Side-chain variation in a minibinder against DegU

The target was the bacterial transcriptional regulatory protein DegU.

Target sequence: MDRPIRIVLVDDHAVMRAALCSLLDARAEFSVVGEADNGREALAVAAKAAPDVVVMDINIPELNGIDATRQLCARFPHMKVIGLSVHTKGRMVSEMLDAGAMGYVPKSSAAQDLINAIRSVMAGNMYVSPEVLGDFVELRSRAAPGKSAFEKLTGREREVLQLLAEGNSTKEAAEKLCLSVPTIHTHRQHVMEKLGARSIADLVRYAIREGIISADC

Starting binder sequence: SSEIERMKAELDELELYIFRIGVRQYARALRRGDRREMRKLTRYMEMHASSKAWRAYKVAIRQL

Folding the sequences together gives this model.
Amino acid sequence: MDRPIRIVLVDDHAVMRAALCSLLDARAEFSVVGEADNGREALAVAAKAAPDVVVMDINIPELNGIDATRQLCARFPHMKVIGLSVHTKGRMVSEMLDAGAMGYVPKSSAAQDLINAIRSVMAGNMYVSPEVLGDFVELRSRAAPGKSAFEKLTGREREVLQLLAEGNSTKEAAEKLCLSVPTIHTHRQHVMEKLGARSIADLVRYAIREGIISADC
Amino acid sequence: SSEIERMKAELDELELYIFRIGVRQYARALRRGDRREMRKLTRYMEMHASSKAWRAYKVAIRQL
């Protein structure tokens, strides 16, 4: 009687994306209706496909998965987002949930954890994989010692930081964000001031440390 | 081979899909002579696949 749960997959690695598609499409309960390999494309694909669930990797190009989740949940309040990431630290879990994600599953988890997460979020429940739950609960019980990039920088400043740290010129970043080059310069200057950064290398190191980009790219 | 079948039996469902797709894409790249794609796939599997899937992948591509 029920229609399949419509899913969009976001991951910048083709093998992983194909594997997830195969896993989910093996079940009549699910239908993969879109795919994306970067955060900007994820927003466009999700808007067009109007899925029930987005499975979102954190470390994706152009717009990281935390910021993409924040934008998706703000625009589409009924769309459920599940973070699927190599990161098992409670801080990354907390950032995804604060962005609006309803679930979090590490890529190291068994395939059944992702399936259970999809079912749980569709039922209106939050799902945090057992592998990361203890660290997440412990982190929530302590005072945070300092501000993350997701608190320290504005959303636009993080987008500019990410694009520059990924090797885009200011002109390329302006084109991708539909902003003027002077506006990109202003955001870059504010980011550098807020971070005490003196070079693009400083921005890259900060972005890797904060989980905005992956060192693996 | 029975070694590969034993290794596959230890993989969960997602690990098995990752293994199969990785080997298939490597074999396709090998037939095309696309050495760059072969290296890119192998680096991906080493860095991102589980230890079990990575070991199975290494054994399988040696037999291609």
């Amino acid at each position: 009687m029920d229609r399949p749960i419509r899913i969009v997959l976001v991951d910048d690695h083709a093998v992983m994306r194909a594997a997830l598609c195969s896993l989910l499409d093996a079940r009549a309960e699910f239908s993969v209706v879109g795919e994306a390999d970067n955060g900007r494309e994820a927003l466009a694909v999700a808007a067009k496909a109007a899925p029930d669930v987005v499975v979102m990797d954190i470390n994706i190009p152009e717009l990281n998965g935390i910021d993409a989740t924040r934008q998706l949940c703000a625009r589409f309040p009924h769309m459920k987002v599940i973070g699927l990431s190599v990161h098992t630290k409670g801080r990354m879990v907390s950032e995804m949930l604060d962005a609006g994600a309803m679930g979090y599953v590490p890529k190291s988890s068994a395939a059944q954890d992702l399936i259970n997460a999809i079912r749980s979020v569709m039922a209106g429940n939050m799902y945090v994989s057992p592998e990361v739950l203890g660290d997440f609960v412990e982190l929530r019980s302590r005072a945070a010692p300092g501000k993350s990039a997701f608190e320290k920088l504005t959303g636009r400043e993080r987008e500019v930081l990410q694009l520059l740290a990924e090797g885009n010129s200011t002109k390329e970043a302006a084109e991708k964000l539909c902003l003027s080059v002077p506006t990109i310069h202003t955001h870059r200057q504010h980011v550098m001031e807020k971070l005490g950064a003196r070079s693009i290398a400083d921005l890259v190191r900060y972005a890797i440390r904060e989980g905005i980009i992956s060192a693996d790219c | 081979s029975s070694e590969i079948e034993r290794m596959k039996a230890e993989l969960d469902e997602l690990e098995l899909y990752i293994f199969r797709i990785g080997v298939r894409q490597y074999a396709r790249a090998l037939r095309r002579g696309d050495r760059r794609e072969m290296r890119k796939l192998t680096r991906y599997m080493e860095m991102h696949a589980s230890s079990k899937a990575w070991r199975a992948y290494k054994v399988a591509i040696r037999q291609l």

However plausible, the structures and binding effects described here were computed, not measured.

Round 1. Q25A, in the binder's second helix, gave a far poorer predicted binder than the starting design. The glutamine had only grazed target V15, yet with alanine the model found no convincing placement for the binder. So faint a contact did not explain so large a loss.

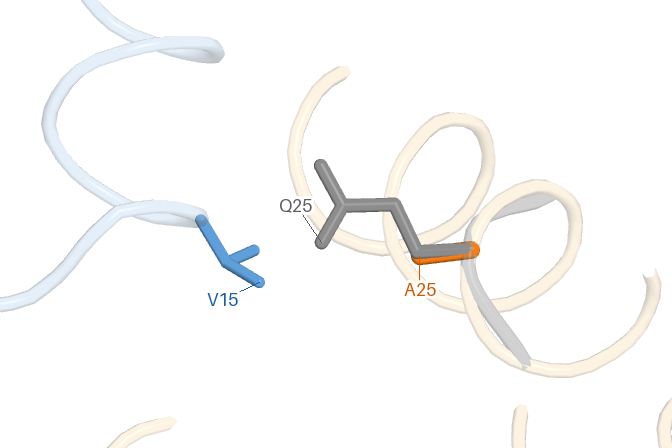
Q25A beside target V15, with the variant overlaid on the earlier design's pose, the old side chain in gray, the new one in orange and the target residue in blue. Only one of the repeated predictions is pictured each time, with dashes for its possible hydrogen bonds; the discussion ignores those that don't recur across predictions.

Round 2. I18E, also in the second helix, was expected to reduce affinity sharply. Isoleucine had rested against target A19, whereas the glutamate variant could not be docked with confidence. The likely cause was the cost of burying a charge against a nonpolar surface.

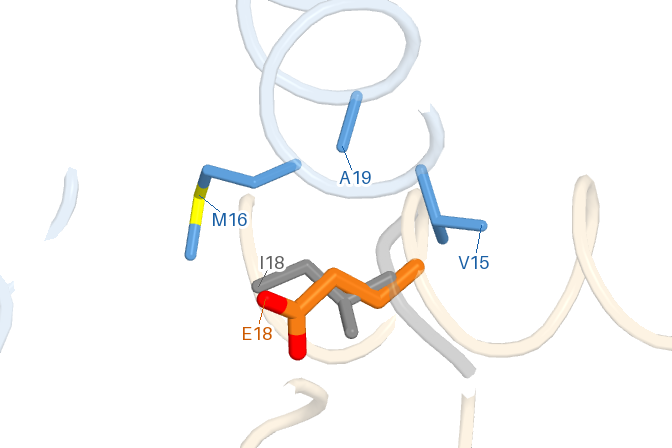
I18E with target V15, M16 and A19.

Round 3. E13R, in the same helix, made the design much less likely to bind, by the model. Glutamate had lain against target L23 and formed a salt bridge with target R27. With arginine no reliable complex emerged, probably because attraction had turned into repulsion. The starting design remained the current lead.

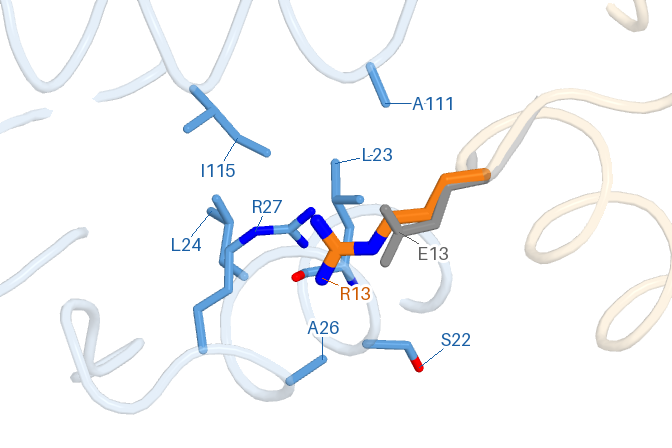
E13R overlaid on the earlier design's pose, among target residues including L23, A26 and R27.

Round 4. Y17Q, in the second helix, gave a better predicted binder and became the current lead. Tyrosine had covered target A19, S22 and L23. Glutamine kept A19 and S22, and binder D12, in a loop, gained a contact with target A111. A slimmer, flexible polar side chain may have fitted better beside the serine and let the binder settle differently.

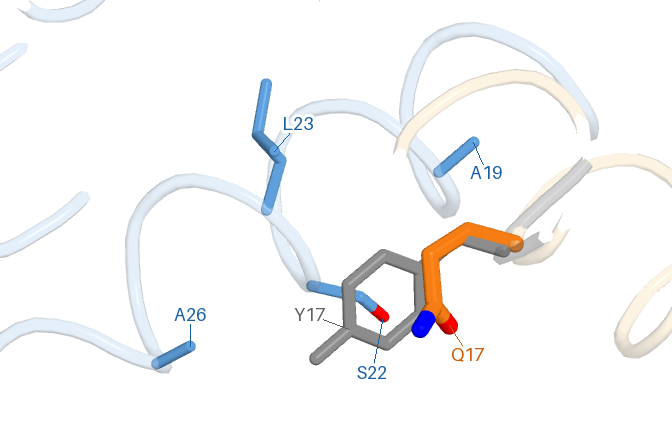
Y17Q with target A19, S22, L23 and A26.

Round 5. Q25F was expected to enhance affinity greatly, and it joined Y17Q in the current lead. Glutamine 25 had made no lasting contact in the previous lead, while phenylalanine lay against target A14 and V15. The ring presumably buried these nonpolar side chains as neither glutamine nor alanine could, outweighing the contacts that binder D12 and L14 lost with target A111.

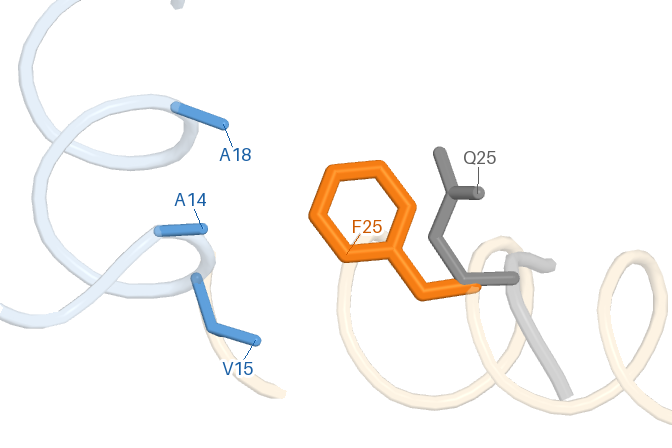
Q25F with target A14, V15 and A18.

Round 6. L14I, in the second helix, produced a much poorer predicted binder and was dropped. Leucine had touched target A19 and L20; isoleucine kept A19 but exchanged L20 for L23 and A111. Because the two residues are hydrophobic isomers, the loss pointed to shape, with branching next to the backbone perhaps fitting this site badly.

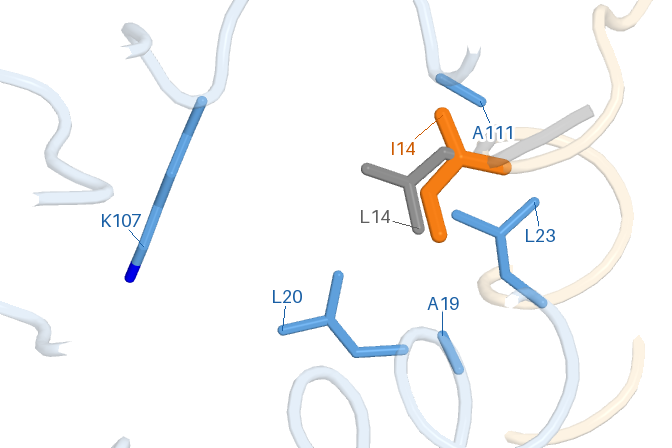
L14I with target A19, L20, L23, K107 and A111.

Round 7. With I21A, in the second helix, the design was more likely to bind, by the model, and the mutation was carried forward. Isoleucine had spanned target V15, A18 and A19, while alanine reached only V15. However, binder F25 now met target A18, and binder L14 regained target A111. Removing bulk seemed to let other side chains seat more closely.

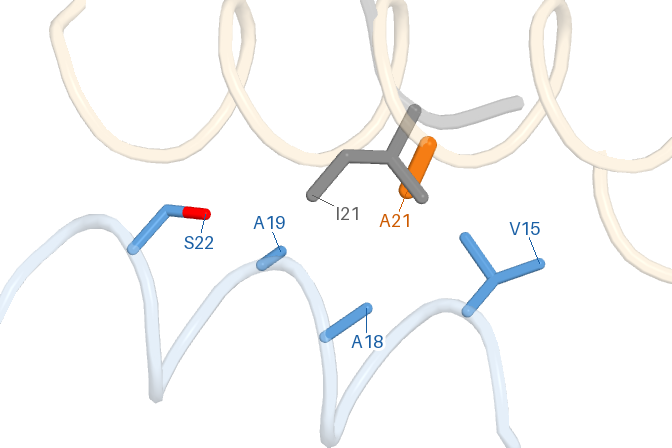
I21A with target V15, A18, A19 and S22.

Round 8. G22Y, at the next position along the helix, was expected to reduce affinity greatly relative to the current lead, Y17Q/I21A/Q25F. Glycine had just brushed target V15, and the tyrosine variant had no dependable bound arrangement. There was probably no room for a ring where the binder's backbone passed the valine.

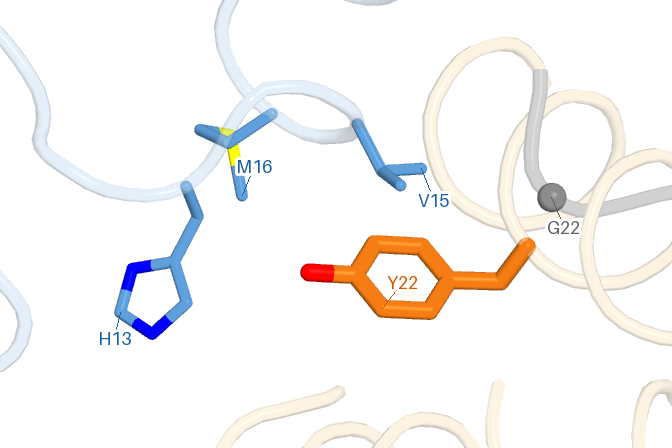
G22Y with target H13, V15 and M16.

Round 9. I18M yielded a poorer predicted binder and was not kept. Methionine preserved the isoleucine's contacts with target M16 and A19 and added V15, but binder A21 lost its own contact with that valine. The longer chain may have displaced its neighbor, although staying nonpolar appeared less damaging than introducing glutamate had been.

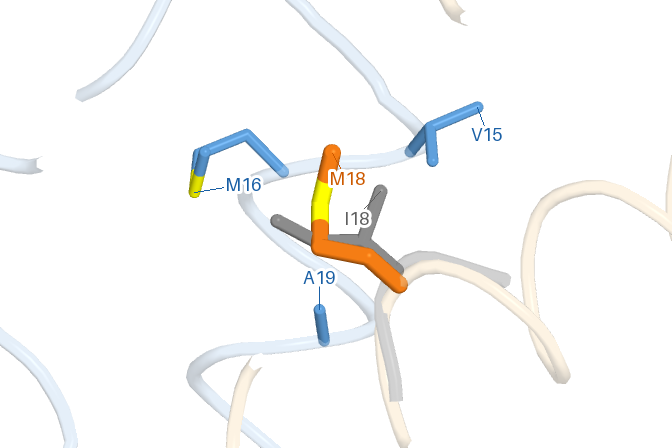
I18M with target V15, M16 and A19.

Round 10. Q17E left the expected affinity about the same, and the current lead kept glutamine. Both side chains lay against target A19 and S22, though in the variant binder L14 lost touch with A19. The position apparently tolerated a negative charge when length and shape were preserved.

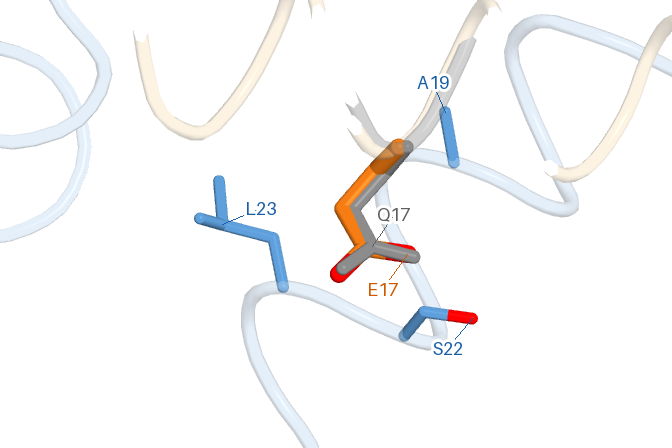
Q17E with target A19, S22 and L23.

Round 11. Y44E, in the binder's third helix, made binding far less likely, by the model. Tyrosine had leaned on target H13 and V15, and glutamate retained only H13. Binder L14 also came away from target A19 and A111. Binder H48 gained packing and a hydrogen bond with target H13, and binder M47 reached target D216, but these evidently could not make up for the lost nonpolar contacts.

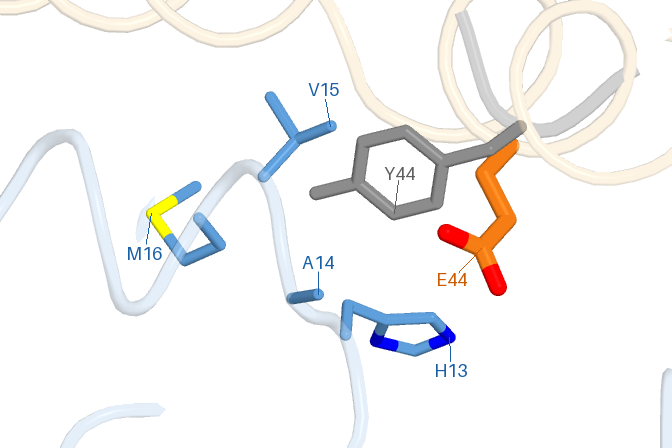
Y44E with target H13, A14, V15 and M16.

Round 12. The Q17T variant was a far poorer predicted binder than the current lead. Threonine kept the contacts with target A19 and S22 and even added a hydrogen bond to the backbone of A19, so the contacts did not account for the result. Its short, beta-branched side chain may have suited the helix less well than glutamine or glutamate.

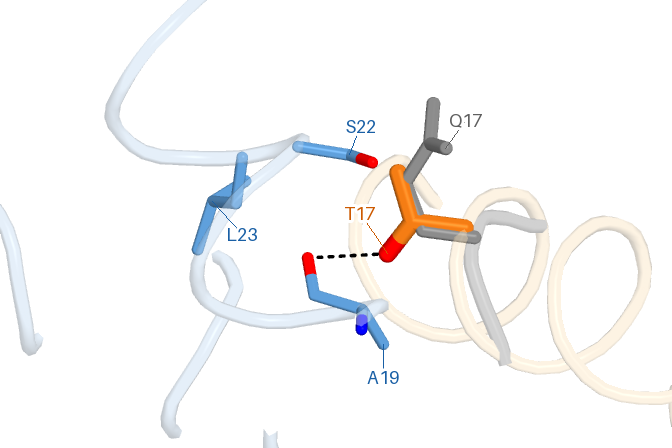
Q17T with target A19, S22 and L23.

Round 13. H48L, in the third helix, was expected to reduce affinity severely. Histidine had made only glancing contact with target H13. Leucine engaged target M16 instead, while binder F25 lost target A18. The new hydrophobic contact may have shifted the binder, or a polar residue may simply have been preferable beside the target's histidine.

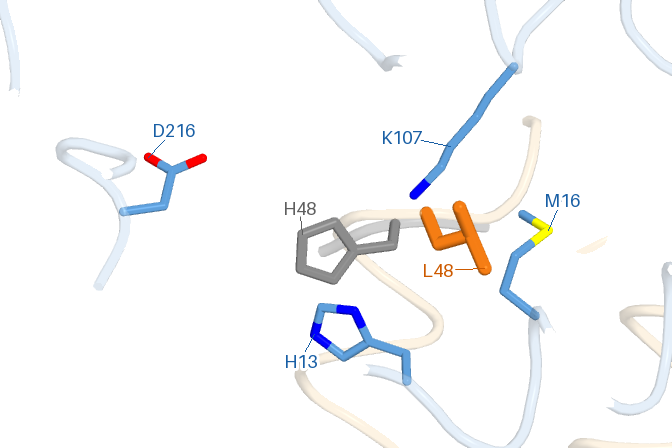
H48L with target H13, M16, K107 and D216.

Round 14. E3R, in the first helix, left the design about as likely to bind, by the model, and was not adopted. Neither residue made a sustained contact with DegU. The contrast with E13R suggested that the earlier penalty came from a local pairing and not from the binder's net charge.

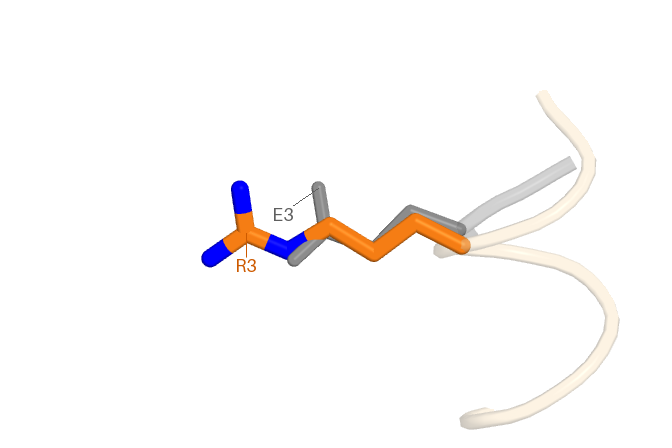
E3R, with no target residue near enough to be drawn.

Round 15. L14S gave a much poorer predicted binder. In the current lead, leucine had bridged target A19 and A111; with serine, the model could not place the binder reliably. A small polar side chain probably left that nonpolar space unfilled. Together with L14I, this suggested a need for both the bulk and the shape of leucine.

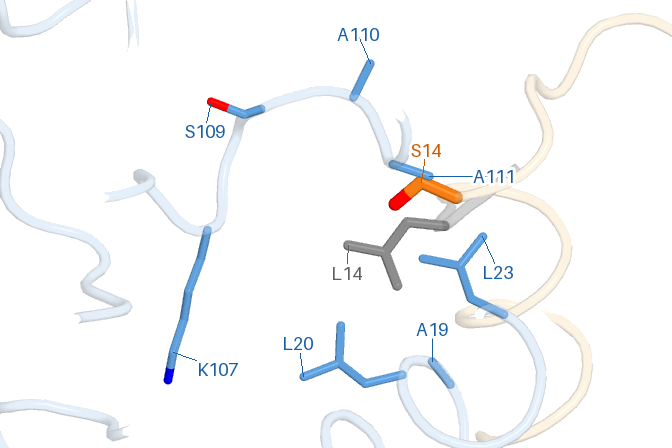
L14S among target residues including A19, L20, L23 and A111.

Round 16. After G22I, binding was far less likely, by the model, and the current lead stood. Glycine's light touch on target V15 gave way to a complex with no trustworthy geometry. An aliphatic side chain thus fared like the aromatic one, consistent with a lack of space.

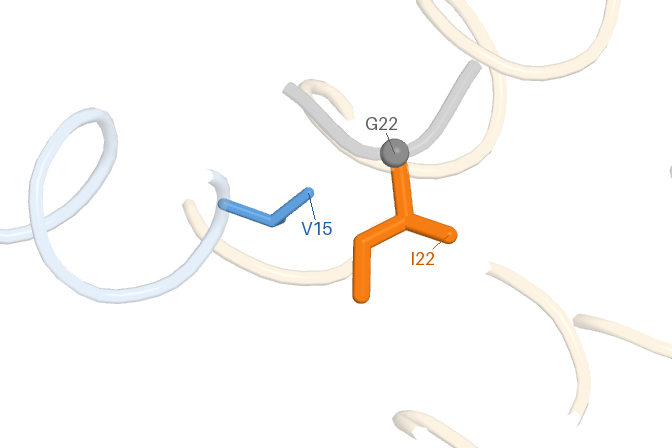
G22I with target V15.

The best design overall was Y17Q/I21A/Q25F, a far better predicted binder than the starting design, with a confidently modelled interface.

Final binder sequence: SSEIERMKAELDELELQIFRAGVRFYARALRRGDRREMRKLTRYMEMHASSKAWRAYKVAIRQL

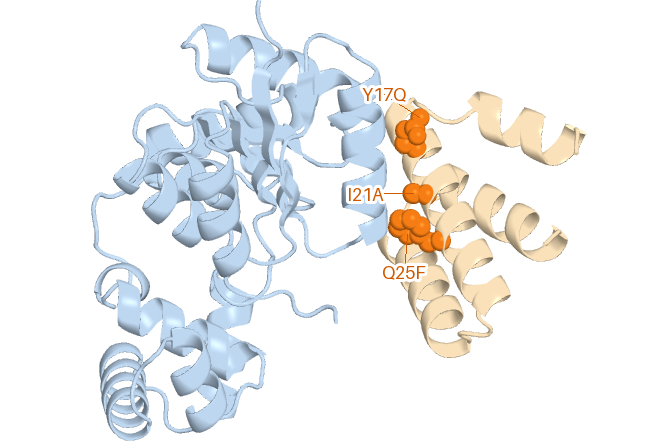
The whole final complex, with DegU in pale blue, the binder in pale orange and the side chains of Y17Q/I21A/Q25F as orange spheres.

The predictions favored a binder whose second helix covered the largely nonpolar DegU helix running from A14 to L23. Binder L14 sat on target A19 and A111, binder I18 on target M16 and A19, and binder F25 on target A14, V15 and A18. From the third helix, Y44 added a ring over target H13 and V15. Polar residues suited other sites: glutamate at binder position 13 to pair with target R27, glutamine or glutamate at 17 beside target S22, and histidine in preference to leucine at 48. Close to target V15, small residues were favored, with alanine at binder position 21 and glycine at 22.

The binder changes to avoid, by these predictions, were bulk at position 22, a positive charge at 13, glutamate at 18 or 44, threonine at 17, and a cut to serine at 14 or alanine at 25. Even conservative hydrophobic swaps at 14 and 18 lowered the expected affinity, suggesting that this surface rewarded a close match in shape more than added contact.